Biochemist: Which surface of the target, an acyl carrier protein from Actinomycetes, does this nanobody cover?

The target sequence is MWDDRFEEVLRRFLPYLAESQEVRGSIRLRDVGLDSIAMVELLSVLEKEYDVRLDDEALRPETFETPATLWSALAAARA

The starting nanobody is EVQLVESGGRLVRTGGSLRLSCAASGFTSSIAAMGWFRQAPGKEREVVAAISVRRGRTWHADFVKGRFTISRDNAKNTVYLQMNSLKPEDTAVYYCAARVRLSDNNWQYYWGQGTQVTVSS

Structural biologist: A mostly helical patch, where the target's hydrophobic I37, M39, V40 and L43 are flanked by acidic D35, E41 and E47 and basic R12, K48 and R53. The binder covers it mainly with CDR2, CDR3 and framework residues F37 and V47, numbered sequentially along the chain. All structures and binding effects here are computed by a predictive model, not measured.

Biochemist: The first candidate is M34N/W107Y. What do those binder residues touch, and how does it fare?

Structural biologist: M34 in CDR1 grazes target I37, and W107 in CDR3 rests against target P15. The candidate is predicted to bind better and becomes the best design so far. N34 remains marginal, while Y107 leaves P15 to hydrogen-bond with target E41. A hydroxyl suits that carboxylate and may explain the gain, though the changes are not tested separately.

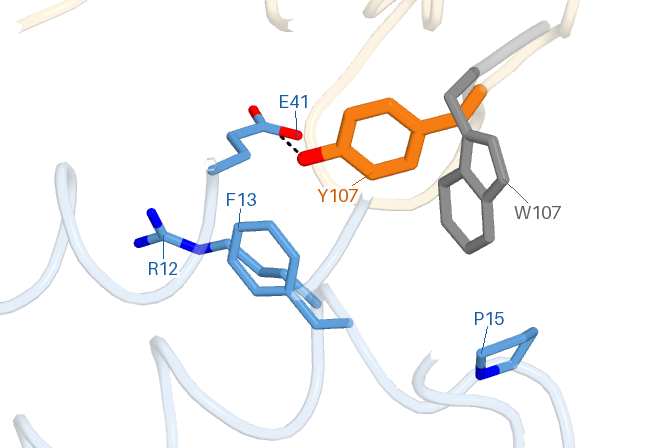
W107Y is shown with target R12, F13, P15 and E41, the old side chain in gray, the new in orange and the target's residues in blue. These views use one predicted model apiece and draw its polar contacts as dashes; the text follows the consensus of the predictions, so the two can differ.

Biochemist: What about adding G35I/R57W?

Structural biologist: G35 in CDR1 only just reaches target I37. R57 in CDR2 lies against target L43 and R53, forms a salt bridge with E47 and hydrogen-bonds to the target backbone at L54. This candidate comes out far behind in the prediction and is dropped. It cannot be placed reliably, so crowding and lost polar bonds are only possible explanations.

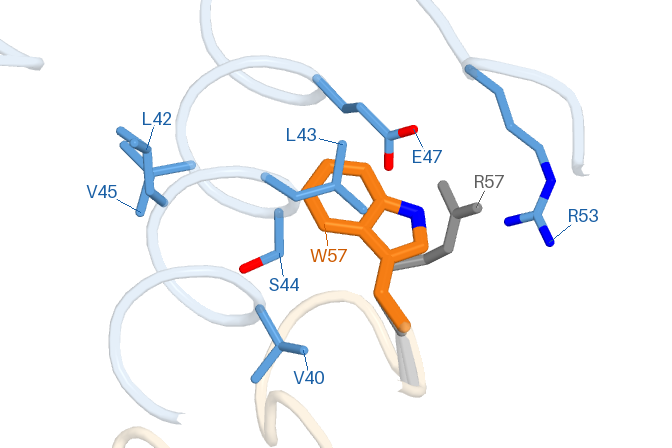
R57W is laid onto the earlier design's pose, near target L43, E47 and R53.

Biochemist: And D104E/Y109K, both in CDR3?

Structural biologist: D104 touches target R12, while Y109 hydrogen-bonds to target D35 and leans on I37. The pair is predicted to impair binding and is set aside. E104 still meets R12, and K109 keeps the I37 contact while forming a salt bridge with D35. Perhaps a flexible lysine covers I37 less well than a ring does.

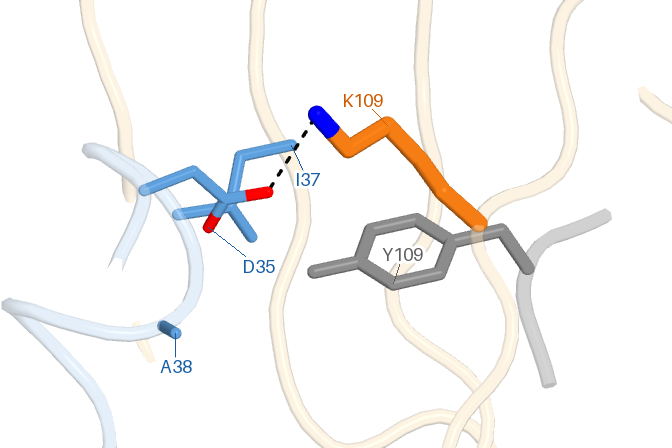
Y109K is shown beside target D35, I37 and A38.

Biochemist: How does A32K/T58A do?

Structural biologist: A32 in CDR1 sits against target E41, and T58 in CDR2 skims target V40. The modelled interface improves, so both changes are carried forward. K32 contacts E41 without a salt bridge, and A58 stays peripheral. Binder R54 now reaches target S44 and Y107 gains a hydrogen bond to target R12, although binder R101 loses its bridge to E41. The benefit may lie in these adjustments among neighbours.

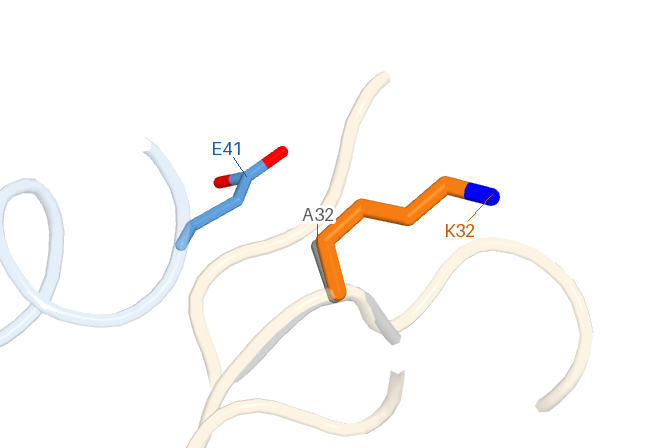
A32K is shown next to target E41.

Biochemist: What happens with R55W/N105I?

Structural biologist: R55 in CDR2 makes a salt bridge with target E47 and a hydrogen bond to the backbone of target V52; N105 in CDR3 brushes target R12. The candidate is expected to be a weaker binder and is not kept. W55 touches E47 without either bond, and I105 finds no lasting partner. Binder Y107 also loses its hydrogen bonds, so the cost may be partly indirect.

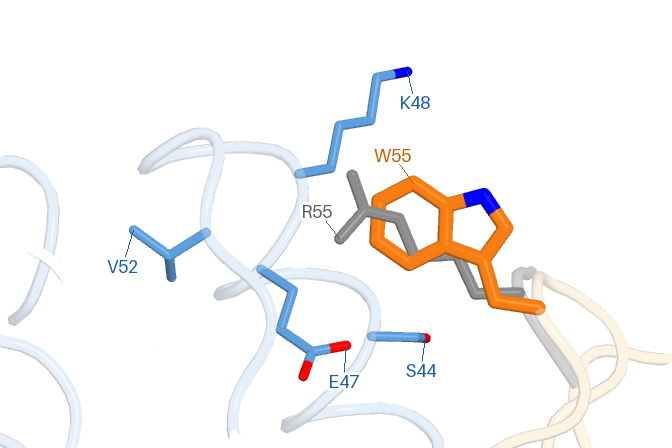
R55W is shown with target S44, E47, K48 and V52.

Biochemist: What does W59L/A97I do?

Structural biologist: W59 in CDR2 covers target S36 and M39, and A97 in CDR3 hardly reaches target I37. Predicted binding is about the same, so neither change is adopted. The new leucine contacts target M39, V40, L59 and R60, and I97 settles against I37. Touching more residues does not necessarily make a better fit.

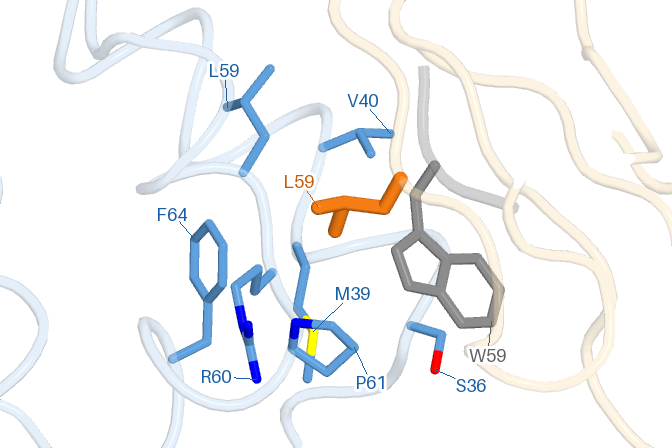
W59L is shown among target S36, M39, V40, L59 and R60.

Biochemist: Where does S52T/R101P land?

Structural biologist: S52 in CDR2 rests on target V40, and R101 in CDR3 sits near the similarly charged target R12. The modelled interface deteriorates sharply, and the pair is discarded. T52 touches target V40 and E41, P101 grazes E41, and binder R55 loses its contact with target E47. A branched side chain could displace CDR2, or proline could distort CDR3.

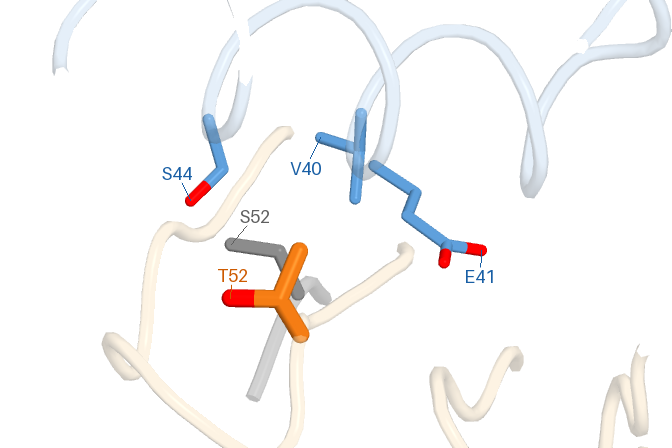
S52T is shown with target V40, E41 and S44.

Biochemist: And N34S/R55G?

Structural biologist: Binder N34 lightly touches target I37, while R55 holds target E47 and the V52 backbone. The candidate comes out level in the prediction, leaving the best design so far in place. S34 remains marginal, and G55 merely brushes target R53. The arginine's bonds therefore seem dispensable, perhaps because water competes well for them.

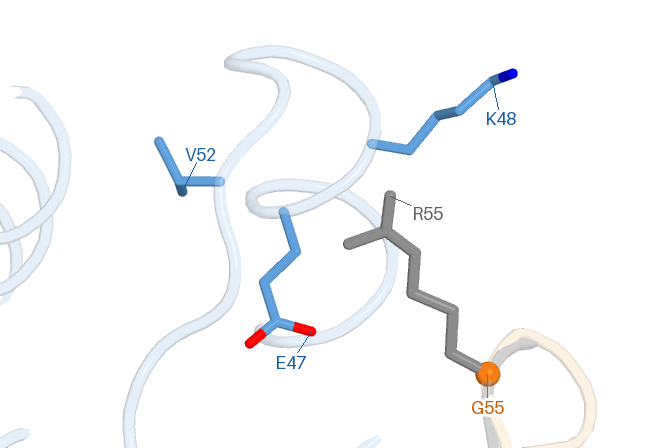
R55G is shown near target E47, K48 and V52.

Biochemist: How about A33Y/Y107N?

Structural biologist: A33 in CDR1 just reaches target I37, V40 and E41, and Y107 hydrogen-bonds to target R12 and E41. This one is predicted to bind much worse and is dropped. No dependable binding arrangement emerges. Tyrosine may not fit in the alanine's space, and asparagine may be too short to replace Y107.

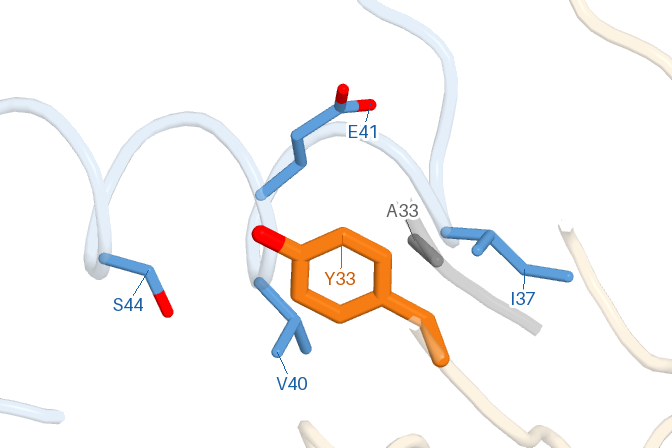
A33Y is shown with target I37, V40, E41 and S44.

Biochemist: What comes of K32G/G35D in CDR1?

Structural biologist: K32 lies against target E41, and G35 is at the edge of target I37. The candidate is expected to be a far weaker binder and goes no further. Its placement is too uncertain to assign contacts. Both replacements of G35 accompany large losses, which suggests little room there, although each comes with another change.

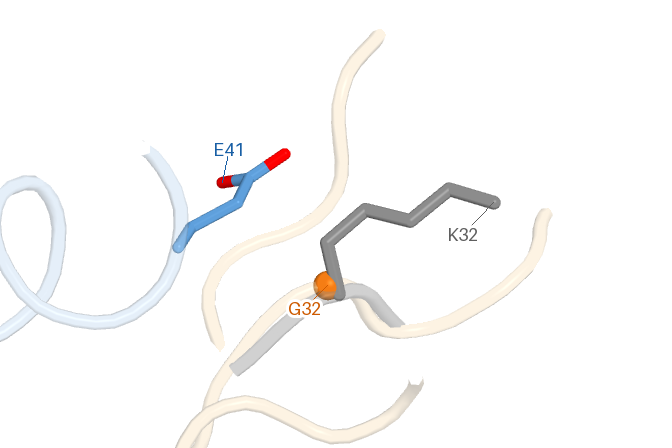
K32G is laid onto the earlier design's pose beside target E41.

Biochemist: What about the CDR3 pair Y107F/Y109N?

Structural biologist: Y107 bonds to target R12 and E41, while Y109 bonds to target D35 and covers I37. The pair comes out behind in the prediction, so both tyrosines stay. F107 still touches E41 but loses the hydrogen bonds; N109 bonds to D35 but leaves I37. Each replacement preserves only part of what tyrosine offers, suggesting that ring and hydroxyl are useful together.

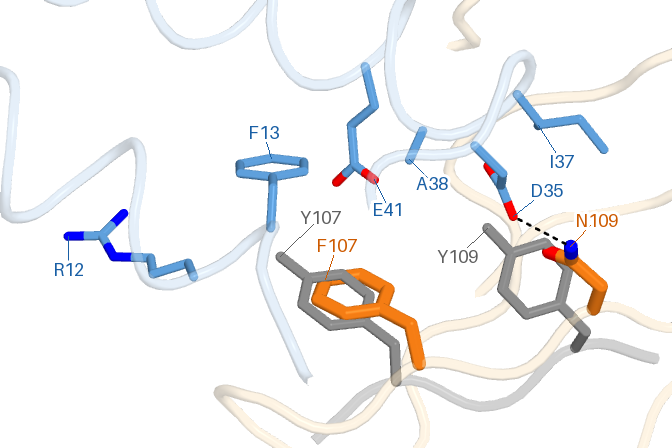
Y107F/Y109N is shown with target R12, D35, I37 and E41.

Biochemist: How does R57N/N105S compare?

Structural biologist: Binder R57 engages target L43, E47 and the L54 backbone, and N105 skims target R12. Predicted binding is essentially unchanged, and the pair is not retained. N57 keeps only the L43 contact, and S105 has no steady partner. Binder R54 picks up a salt bridge to E47, which may compensate.

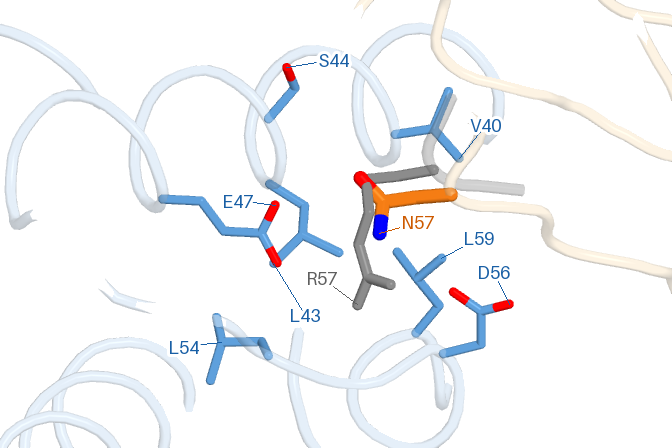
R57N is shown near target L43, E47 and L54.

Biochemist: And K32A/R54E?

Structural biologist: K32 touches target E41. R54 in CDR2 lies against target S44 and K48, putting positive charges close together. The prediction is roughly a tie, so the best design so far stands. E54 forms a salt bridge with K48 and A32 still meets E41, but binder Y107 loses its hydrogen bonds. Gains and losses may cancel.

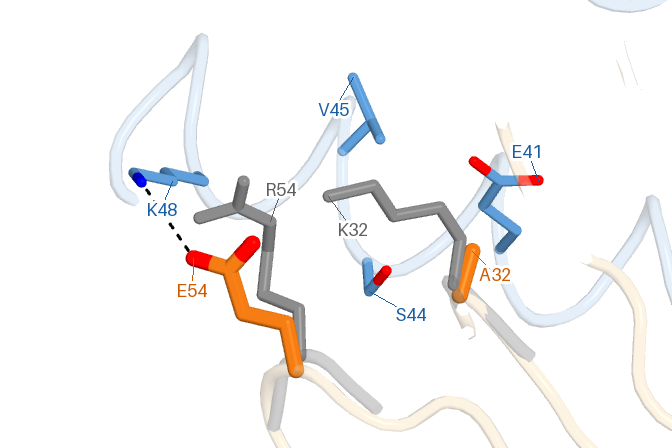
K32A/R54E is shown with target E41, S44, V45 and K48.

Biochemist: What is the result for R57Y/R101K?

Structural biologist: Binder R57 bridges to target E47 and bonds to the target's L54 backbone, while R101 neighbours target R12. These changes are predicted to impair binding and are left out. Y57 lies along target L43, S44 and E47 and hydrogen-bonds to E47, but the salt bridge and backbone bond are gone. K101 makes no stable contact. Binder R55 also loses contacts, so the ring may unsettle CDR2.

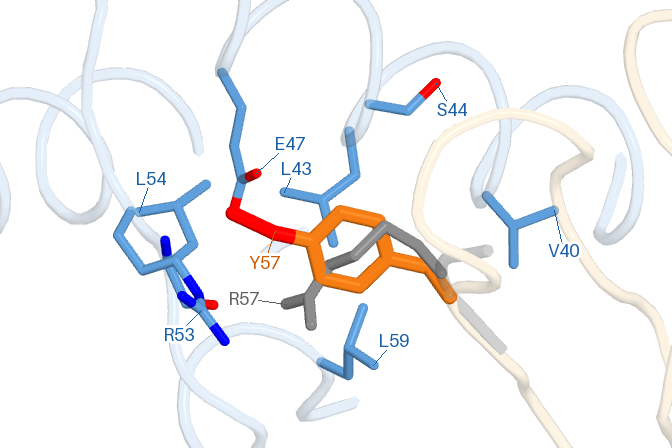
R57Y is shown among target L43, S44, E47 and L54.

Biochemist: What about R54L/R55L in CDR2?

Structural biologist: R54 contacts target S44 and the like-charged K48, and R55 bonds to target E47 and the V52 backbone. This candidate is expected to be a stronger binder and becomes the best design so far. The binder's L54 nestles against target S44, V45 and K48, L55 touches S44, and binder S52 regains a hydrogen bond to S44 that the starting design has. The leucines probably suit the nonpolar parts of this helix while removing repulsion from K48.

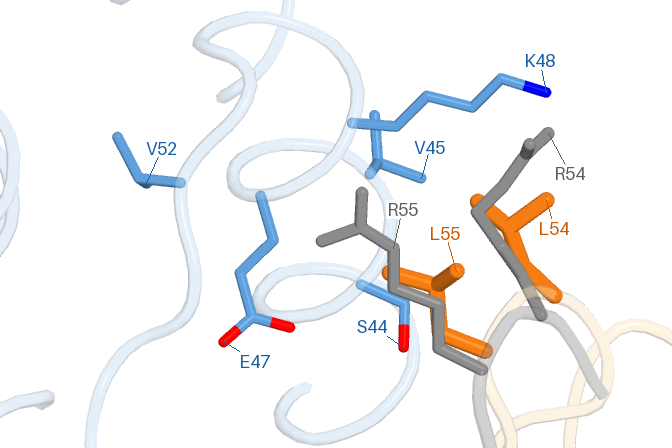
R54L/R55L is shown with target S44, V45, E47 and K48.

Biochemist: How does R57W/R99Q fare on that background?

Structural biologist: R57 now touches target L43, R53 and L59 and keeps its polar bonds. R99 in CDR3 lies across target I37 and A38 and forms a salt bridge with E41. The candidate is predicted to bind far worse and is rejected. It has no trustworthy docked structure, but losing both salt bridges could be costly, and tryptophan at 57 again accompanies a large drop.

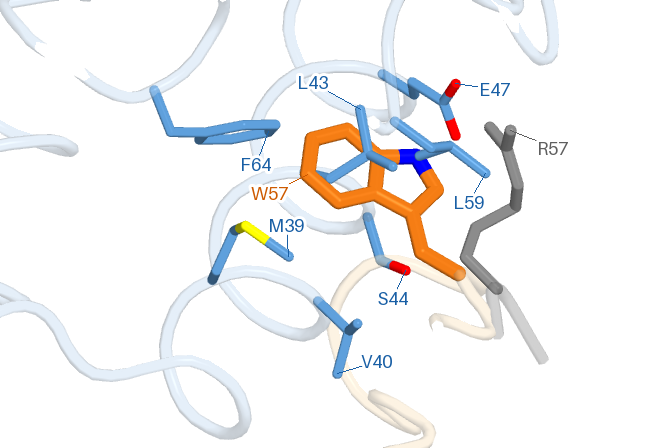
R57W is laid onto the earlier design's pose, near target V40, L43, E47 and L59.

Biochemist: And S52Y/Y107T?

Structural biologist: Binder S52 sits on target V40 and bonds to S44, while Y107 bonds to target E41. The modelled interface deteriorates greatly, so neither change is kept. The binder's position is unresolved. Tyrosine may be too bulky at 52, consistent with the threonine candidate there, and T107 may fall short of E41.

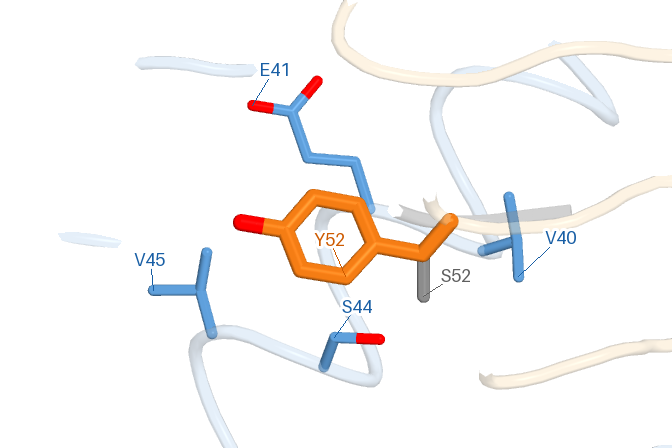
S52Y is shown with target V40, E41, S44 and V45.

Biochemist: What does R101Q/N105D do in CDR3?

Structural biologist: R101 is close to the positive charge of target R12, and N105 now rests against that residue. Predicted binding hardly moves, and the pair is not adopted. Q101 and D105 only graze R12, so any relief of repulsion may be offset by looser contact.

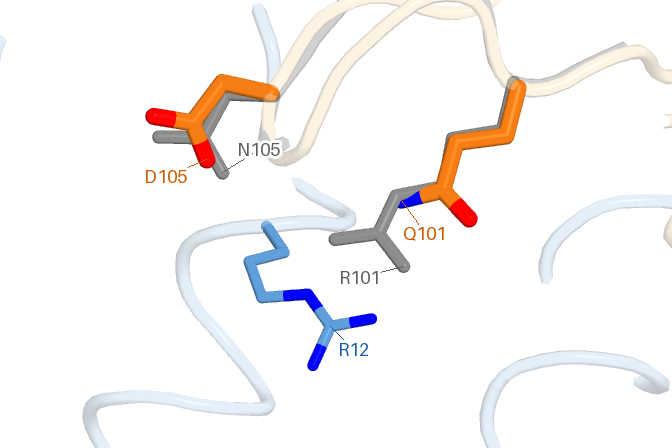
R101Q/N105D is shown beside target R12.

Biochemist: Which design is best overall?

Structural biologist: The one carrying A32K/M34N/R54L/R55L/T58A/W107Y. It comes out far ahead of the start in the prediction, with a confidently modelled interface.

Its sequence is EVQLVESGGRLVRTGGSLRLSCAASGFTSSIKANGWFRQAPGKEREVVAAISVLLGRAWHADFVKGRFTISRDNAKNTVYLQMNSLKPEDTAVYYCAARVRLSDNNYQYYWGQGTQVTVSS

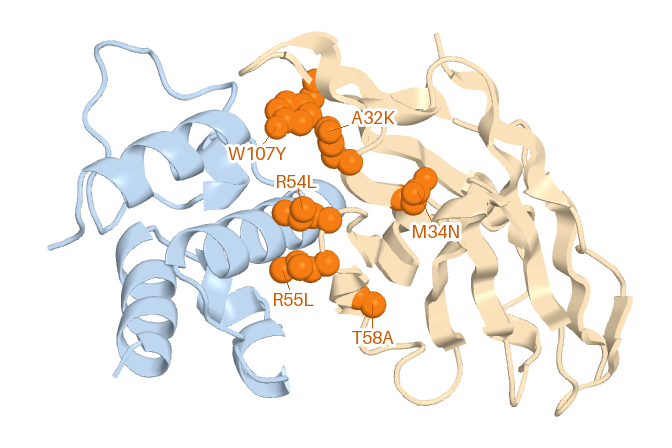
The whole final complex is shown with the target in pale blue, the binder in pale orange and the side chains that differ from the start as orange spheres.

Biochemist: So what does this target want from a binder?

Structural biologist: The predictions favor a close fit over the hydrophobic patch, with polar partners for the acids around it. Binder F37, V47, A50 and W59 cover target S36, I37, M39 and V40. In CDR3, they favor tyrosines at 107 and 109, hydrogen-bonding to target E41 and D35, with binder R99 and K32 also meeting E41. In CDR2, they favor a small serine at 52, leucines at 54 and 55 around target S44, and arginine at 57 reaching target E47, though asparagine appears tolerated there when R54 can take over the salt bridge.

They argue against enlarging binder positions 33, 35 and 52, putting an aromatic ring at 57, or giving up those CDR3 tyrosines. New salt bridges to target D35 or K48 bring no net predicted gain in the candidates that make them. Because the changes come in pairs, each preference at a single position remains an inference.